# A minibinder sheet against RNA 2',3'-cyclic phosphodiesterase

The surface covered by the binder is mostly helical: the exposed side of one helix, a nearby loop and a short second helical stretch. It belongs to an RNA 2',3'-cyclic phosphodiesterase from Alphaproteobacteria, and a 67-residue minibinder lays its strands across it. All structures and binding outcomes here are computational estimates, and none has been measured.

Target sequence: MIRAFLGIDLPHAVRGACLVQQFLLPLPRKLDPETLHLTLVFLGTCPESALKAAHDGFETLREPGFPLSLQGLGLFGKRRPHTAWAGLAPSESLRRLQAKVETIARRAGCPVDARKFAPHVSLGRFSPPGPADTARLERAVAMGAGFRTDPWEVTELTLWRSHLTGKGAQHEVLAHYPLACTPPT

Starting binder: RDLDLSRFGIEPSQVESIQVFSDDIVVVRARIRDGDRLRFAYILFVRQPDGRWKPDLNPNGRIYLLR

In silico complex, binder last:
């Protein structure tokens, strides 16, 4: 049984920008900057046979590369926030790609969640803080509404194995899937 | 004033990139020794009110490593 997910890695400049946001936000707990990523589909804890079938499906991808940028900050958890994240600028290419890889994963037999895709890069994951600290966090996130990065070209997808430890998740690359060259505009 | 990375044990040959976000905030990507291995790490440096630069490390003092 292997816990895995497919996603998009961040270029170093974008990861640096996220590190600055992790510093500026009063996060109760920050994620390791090396683990920051955009998840397209969480495959769950899969038998190796299902993971192999998903891998074979992902190798058939012929989708073109596309630009992506981070935009805005947010929280999951409503009144009891448990996750702080950086958002993505709207991208139809991202939406179409995510739908395709999700379908591949389901057909392979991976236990893919039915929830709607909400593109984000998690910056911190934590037990909800008390009311005063929640208010501070909410204000800091609102102040960061103008956060954005320059766009980068997404040229590949990455399949990661996730190891849960006492100190948080550790990720191991299992495969890369290059995207097709983008035609000149 | 200027950030002197050698004061923090980081030689110029270890530096992969430097991103300047403001007069007071710089992110350095460098090769750092982790036991017997060299690994890439991101180190946030913040200039203090007295002008000194300090690295911002998590409570474990870990420098983040790239694969």
């Amino acid at each position: 049984m292997i816990r895995a997910f497919l996603g998009i890695d961040l270029p170093h400049a974008v990861r640096g920008a996220c590190l600055v946001q992790q510093f500026l936000l009063p996060l109760p707990r920050k994620l390791d900057p090396e683990t920051l990523h955009l998840t397209l589909v969480f495959l769950g804890t899969c038998p190796e046979s299902a993971l192999k079938a998903a891998h074979d499906g992902f190798e058939t991808l012929r989708e073109p590369g596309f630009p992506l940028s981070l935009q805005g900050l947010g929280l999951f958890g409503k009144r009891r926030p448990h996750t702080a994240w950086a958002g993505l600028a709207p991208s139809e290419s991202l939406r179409r790609l995510q739908a395709k890889v999700e379908t591949i994963a389901r057909r392979a037999g991976c236990p893919v969640d039915a929830r709607k895709f909400a593109p984000h890069v998690s910056l911190g994951r934590f037990s909800p803080p008390g009311p005063a600290d929640t208010a501070r966090l909410e204000r800091a996130v609102a102040m960061g509404a103008g956060f954005r990065t320059d766009p980068w070209e997404v040229t590949e997808l990455t399949l990661w194995r996730s190891h849960l430890t006492g100190k948080g998740a550790q990720h191991e690359v299992l495969a890369h899937y290059p995207l097709a060259c983008t035609p000149p505009t | 004033r200027d950030l002197d990375l050698s004061r923090f044990g980081i030689e110029p040959s270890q530096v992969e990139s430097i991103q300047v976000f403001s007069d007071d905030i710089v992110v350095v990507r460098a090769r750092i020794r982790d036991g017997d291995r060299l690994r890439f790490a991101y180190i946030l440096f913040v200039r203090q009110p007295d002008g000194r630069w300090k690295p911002d490390l998590n409570p474990n003092g870990r420098i983040y490593l790239l694969r």

Each candidate makes several changes to the baseline, the best design so far. Its changes carry forward only when it becomes the new baseline.

## Along the main helix, from target His12 to Phe23

The first candidate changes arginine 1 to methionine, arginine 29 to tyrosine, phenylalanine 40 to tyrosine and aspartate 56 to histidine. Its affinity probably rises above the starting design's, and it becomes the baseline. On strand 2, Tyr29 rests against target His12 without arginine's hydrogen bond. In a loop, His56 keeps the contact with target Phe23 but gives up a salt bridge to target Lys30. Met1 and Tyr40 make no steady contact, so the contacts leave the gain unexplained.

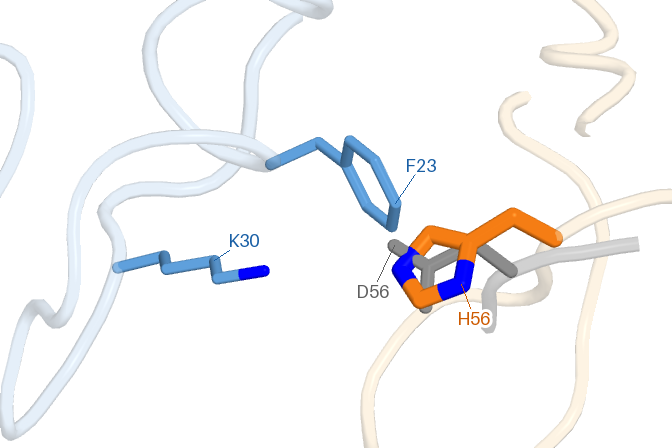
Aspartate 56 to histidine beside target Phe23 and Lys30, with the old side chain gray, the new one orange and target residues blue. Here and below, any dashes link polar atoms that lie close in one sampled model; the text counts only contacts that most of the models share.

With phenylalanine 21 to tyrosine, valine 46 to alanine, histidine 56 to alanine and leucine 66 to isoleucine, the binder likely ranks below the baseline. On strand 1, Phe21 covers target Gly16, Ala17 and Val20. Tyr21 keeps only the valine and hydrogen-bonds to target Gln21, while Ile66 loses target Glu34. Both alanines still reach target Phe23. The new bond may not repay the lost packing.

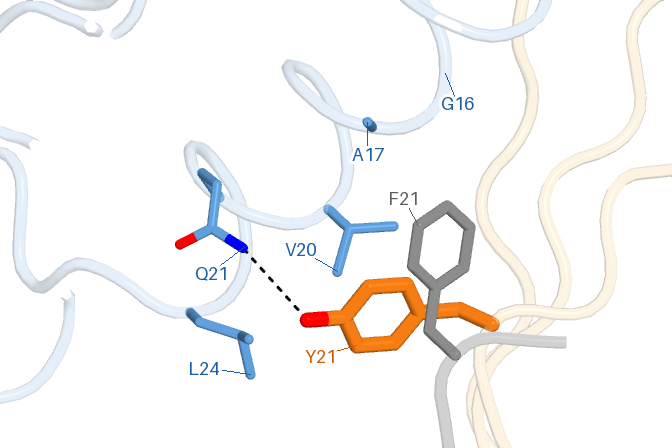
Phenylalanine 21 to tyrosine near target Gly16, Ala17, Val20 and Gln21.

For isoleucine 25 to serine and leucine 44 to lysine, the prediction is sharply reduced binding. Ile25 on strand 2 touches target Val20 and Phe23, and Leu44 on strand 3 shares that phenylalanine. The candidate has no reliable placement, plausibly because polar and charged groups shed water at this nonpolar patch without finding partners.

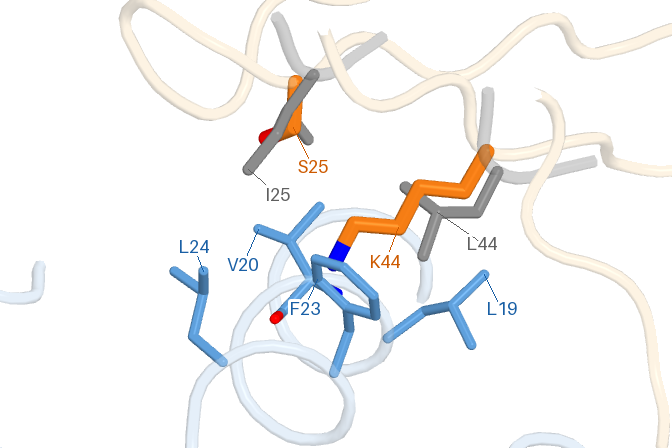
Leucine 44 to lysine and isoleucine 25 to serine, laid onto the earlier pose near target Leu19, Val20 and Phe23.

If the binder takes on phenylalanine 45 to tyrosine and asparagine 60 to glutamate, its engagement will likely be enhanced. Neither position, on strand 3 and in a loop respectively, steadily touches the target before or after. The effect may be indirect: binder Tyr42 gains target Leu19, binder Leu44 gains target Val20, and the backbone of binder Arg67 hydrogen-bonds to target Glu34. Both changes join the baseline.

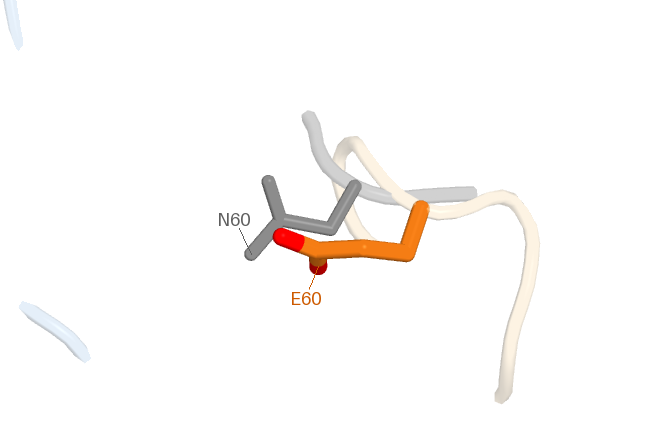
Asparagine 60 to glutamate, with no target residue close enough to draw.

Glutamine 19 to phenylalanine, tyrosine 40 to glutamine, histidine 56 to tryptophan and leucine 66 to histidine: predicted binding deteriorates. Phe19 touches target His12 and Ala13, but its ring cannot replace glutamine's hydrogen bond to the Ala13 backbone. Gln40 grazes target His12, His66 keeps leucine's partners, and Trp56 adds target Leu19 and Lys30. Meanwhile binder Tyr42 loses target Gly16 and Leu19, so the larger rings may gain contact at another residue's expense.

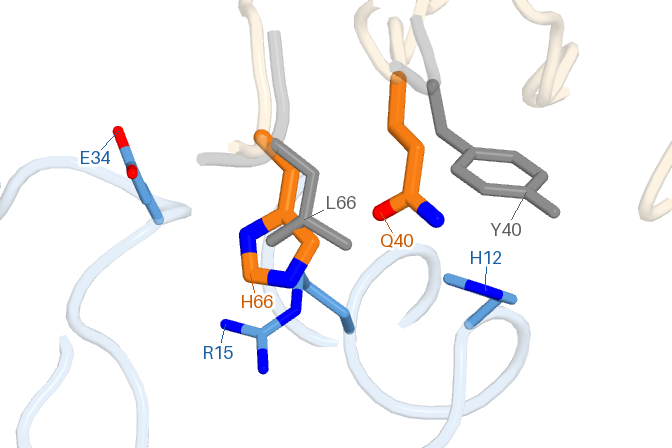
Leucine 66 to histidine and tyrosine 40 to glutamine near target His12, Arg15 and Glu34.

## The sheet over target Leu19, Val20 and Phe23

After leucine 44 to arginine and leucine 65 to phenylalanine, affinity probably sinks far below the baseline. Leu44 now spans target Leu19, Val20 and Phe23, whereas Leu65 only brushes target Glu34. No convincing complex emerges, and a charge in the nonpolar patch is the likelier cause.

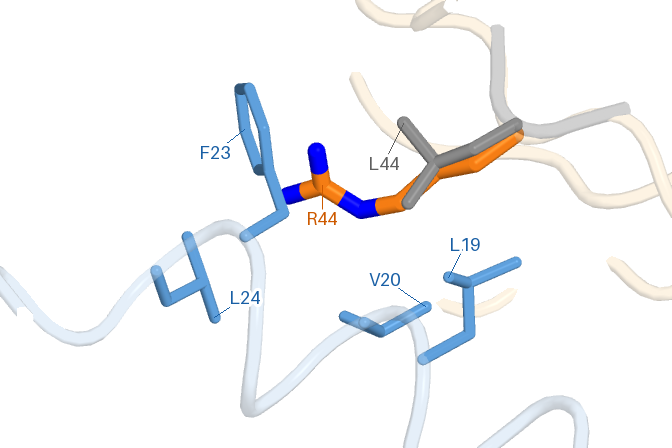
Leucine 44 to arginine, laid onto the earlier pose near target Leu19, Val20 and Phe23.

With valine 27 to alanine, tyrosine 42 to isoleucine, leucine 44 to glutamine and histidine 56 to tyrosine, the binder likely ranks far lower. Tyr42 on strand 3 hydrogen-bonds to target His12 and also lies against target Arg15, Gly16 and Leu19. Isoleucine has neither its hydroxyl nor its reach, and glutamine makes position 44 polar. Either could explain why the binding mode becomes uncertain.

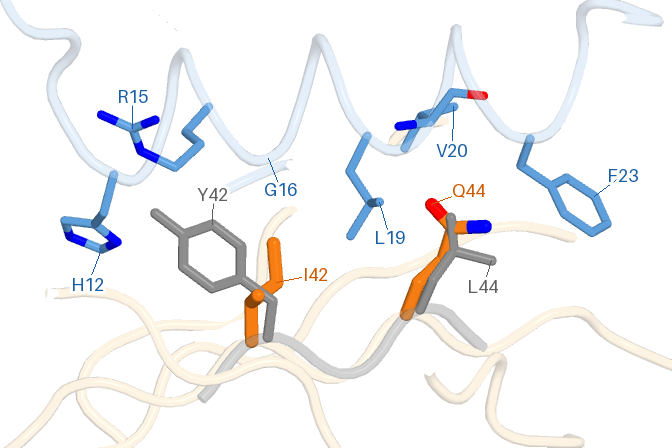
Tyrosine 42 to isoleucine and leucine 44 to glutamine near target His12, Arg15, Leu19 and Phe23.

For valine 27 to alanine and leucine 44 to asparagine, the prediction is much weaker binding. Val27 only skims target Gly16 and Val20, so suspicion falls mainly on replacing the well-packed leucine with a short amide. The modelled complex is too uncertain to supply new contacts.

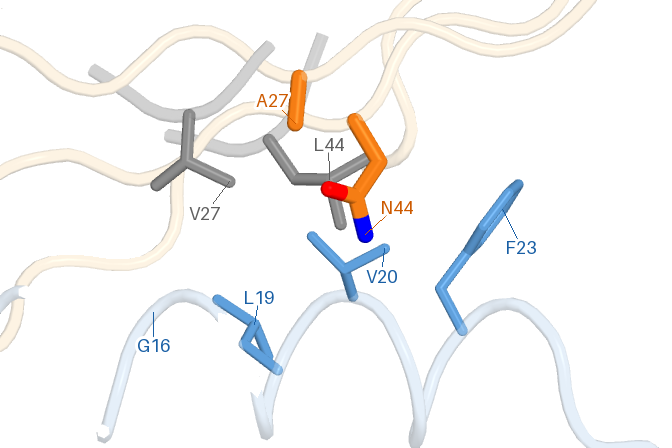
Leucine 44 to asparagine and valine 27 to alanine near target Gly16, Leu19, Val20 and Phe23.

If the binder takes on phenylalanine 21 to tryptophan, valine 46 to leucine, histidine 56 to valine and leucine 65 to histidine, engagement will likely be severely impaired. In the baseline, Phe21 lies over small target residues, Gly16 and Ala17, while Val46 and His56 meet target Phe23. Their replacements are hydrophobic, yet no dependable pose results, which suggests that shape matters too.

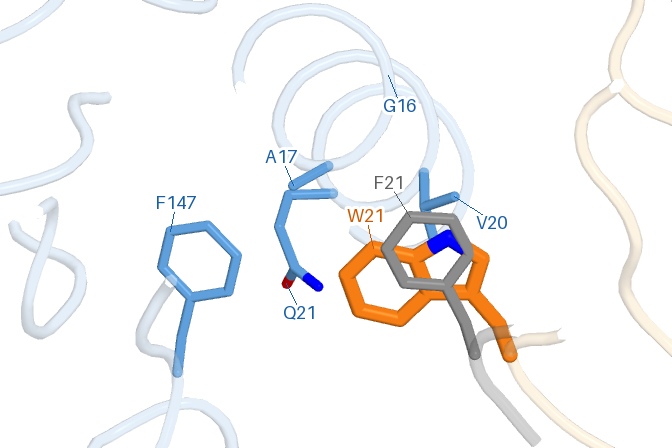
Phenylalanine 21 to tryptophan near target Gly16, Ala17, Val20 and Phe147.

Arginine 39 to glutamate and leucine 44 to arginine: predicted binding deteriorates steeply. Arg39 has no steady contact in this baseline, while Leu44 occupies the nonpolar patch. The binder again cannot be placed with confidence, and the change shared with the earlier arginine candidate points to position 44.

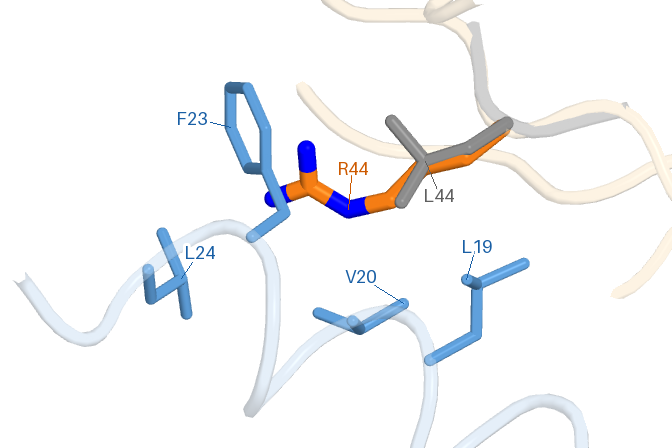
Leucine 44 to arginine, overlaid on the earlier pose beside target Leu19, Val20, Phe23 and Leu24.

## Strands 3 and 5 near target Glu34

After isoleucine 32 to valine and leucine 66 to valine, affinity probably rises far above the baseline. Position 32 has no steady contact either way, and on strand 5 Val66 keeps leucine's partners, target Arg15 and Glu34. Binder Arg39 gains a salt bridge to that glutamate, while binder Tyr29 loses a hydrogen bond to target His12. Shorter side chains may let the charges pair, though neither change is tested alone. Both join the baseline.

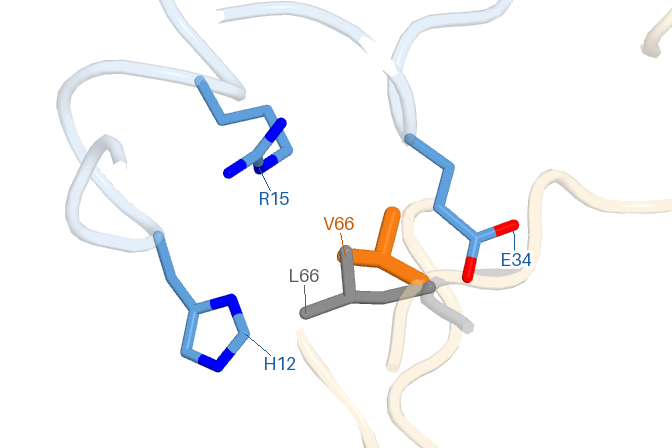
Leucine 66 to valine near target His12, Arg15 and Glu34.

With arginine 39 to glutamine and leucine 44 to phenylalanine, the binder likely ranks far below the new baseline. Neutral Gln39 loses the salt bridge, and Phe44 keeps target Val20 and Phe23 but misses Leu19. A flat ring may fit less well than a branched chain, although either loss could contribute.

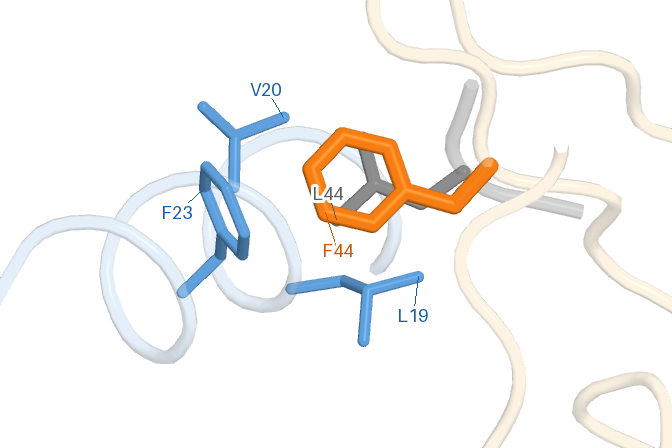
Leucine 44 to phenylalanine near target Leu19, Val20 and Phe23.

For leucine 65 to alanine and valine 66 to methionine, the prediction is reduced binding. Position 65 still grazes target Glu34, and Met66 still meets target Arg15 and Glu34. Binder Arg39 loses its salt bridge, however, consistent with a longer side chain at 66 disturbing that pair.

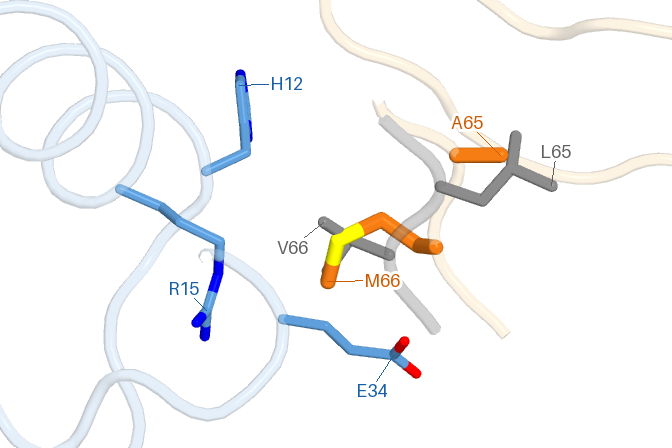
Valine 66 to methionine and leucine 65 to alanine near target His12, Arg15 and Glu34.

## Strand 1 and its neighbors, facing target Ala13 to Val20

If the binder takes on glutamine 19 to methionine, leucine 44 to proline, valine 46 to methionine and leucine 65 to asparagine, engagement will likely be greatly impaired. Met19 adds target His12, and positions 46 and 65 keep their partners. Pro44 retains target Leu19 but loses Val20 and Phe23. Lacking a backbone NH, proline may also disrupt strand pairing.

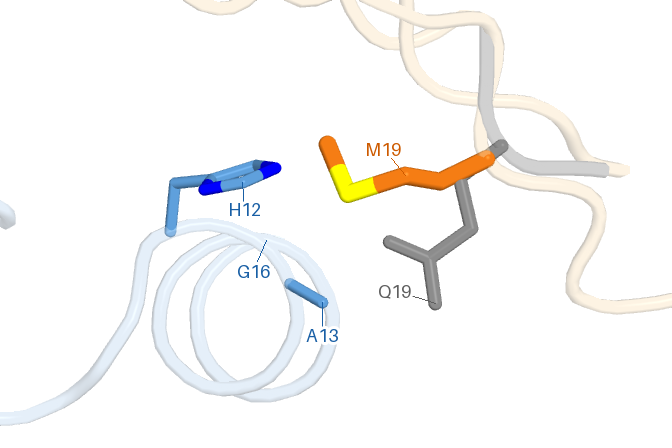
Glutamine 19 to methionine near target His12, Ala13 and Gly16.

Phenylalanine 21 to glycine and tyrosine 64 to isoleucine: predicted binding deteriorates. Ile64 preserves the contacts with target Leu19 and Pro33, but Gly21 loses target Ala17 and scarcely reaches Val20. The missing ring is a plausible cause, although binder Arg39 also loses its salt bridge.

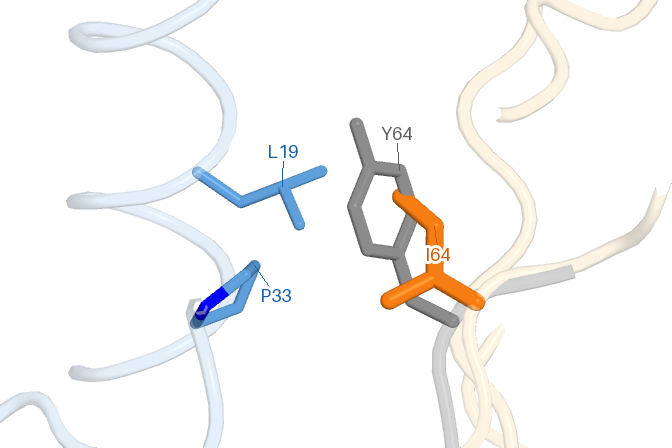
Tyrosine 64 to isoleucine near target Leu19 and Pro33.

After phenylalanine 21 to lysine and histidine 56 to leucine, affinity probably sinks far below the baseline. The original residues cover target Ala17, Val20 and Phe23, and the candidate finds no trustworthy pose. Leucine is compatible with nonpolar surface, so the lysine's charge seems the likelier obstacle.

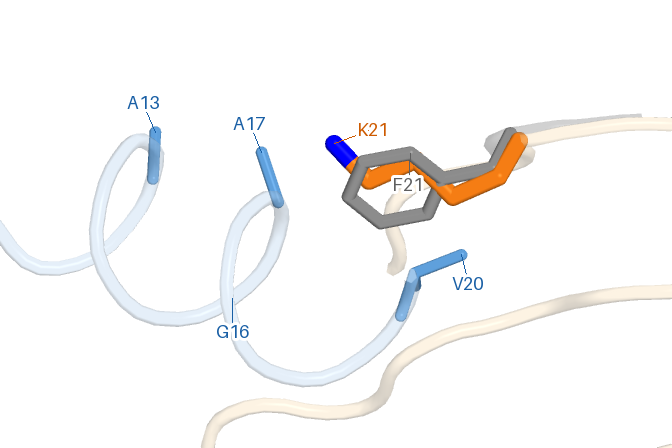
Phenylalanine 21 to lysine near target Ala13, Gly16, Ala17 and Val20.

With phenylalanine 21 to arginine and tyrosine 29 to methionine, the binder likely ranks far lower. Arg21 keeps target Val20 but loses Ala17. Met29 still touches target His12, but gives up tyrosine's hydrogen bond to that residue's backbone and its contact with target Gly16. Both rings may help seat the sheet on the helix.

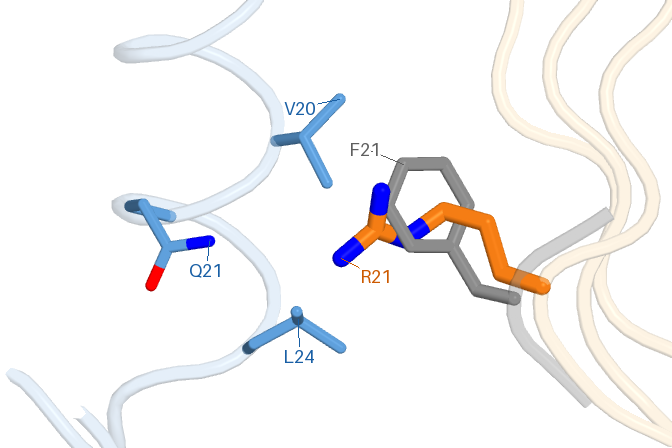
Phenylalanine 21 to arginine near target Val20, Gln21 and Leu24, with the old binder laid onto the new pose.

## The whole interface

The best design is the candidate that introduces Val32 and Val66, inheriting Met1, Tyr29, Tyr40, Tyr45, His56 and Glu60. It is predicted to bind far better than the start, with a confidently modelled interface.

Final binder: MDLDLSRFGIEPSQVESIQVFSDDIVVVYARVRDGDRLRYAYILYVRQPDGRWKPHLNPEGRIYLVR

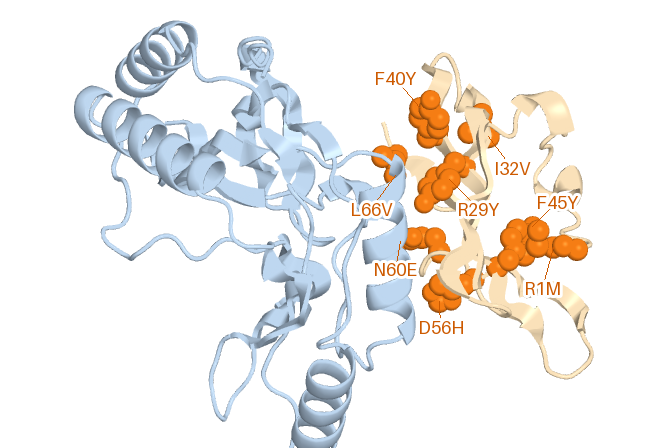
The final complex, with the target pale blue, the binder pale orange and side chains that differ from the start as orange spheres.

The predictions favor a fitted nonpolar center: leucine at binder position 44 against target Leu19, Val20 and Phe23, and phenylalanine at 21 over target Ala17 and Val20, supported by binder Ile25, Val46 and His56. Near target His12 they favor tyrosines at 29 and 42, which both pack and hydrogen-bond. Near target Glu34 they favor arginine at 39 for the salt bridge and a compact valine at 66.

They disfavor charged or polar residues, proline or phenylalanine at 44, and every replacement tried at 21. Because changes always come in groups, these preferences are inferences, firmest where different candidates agree.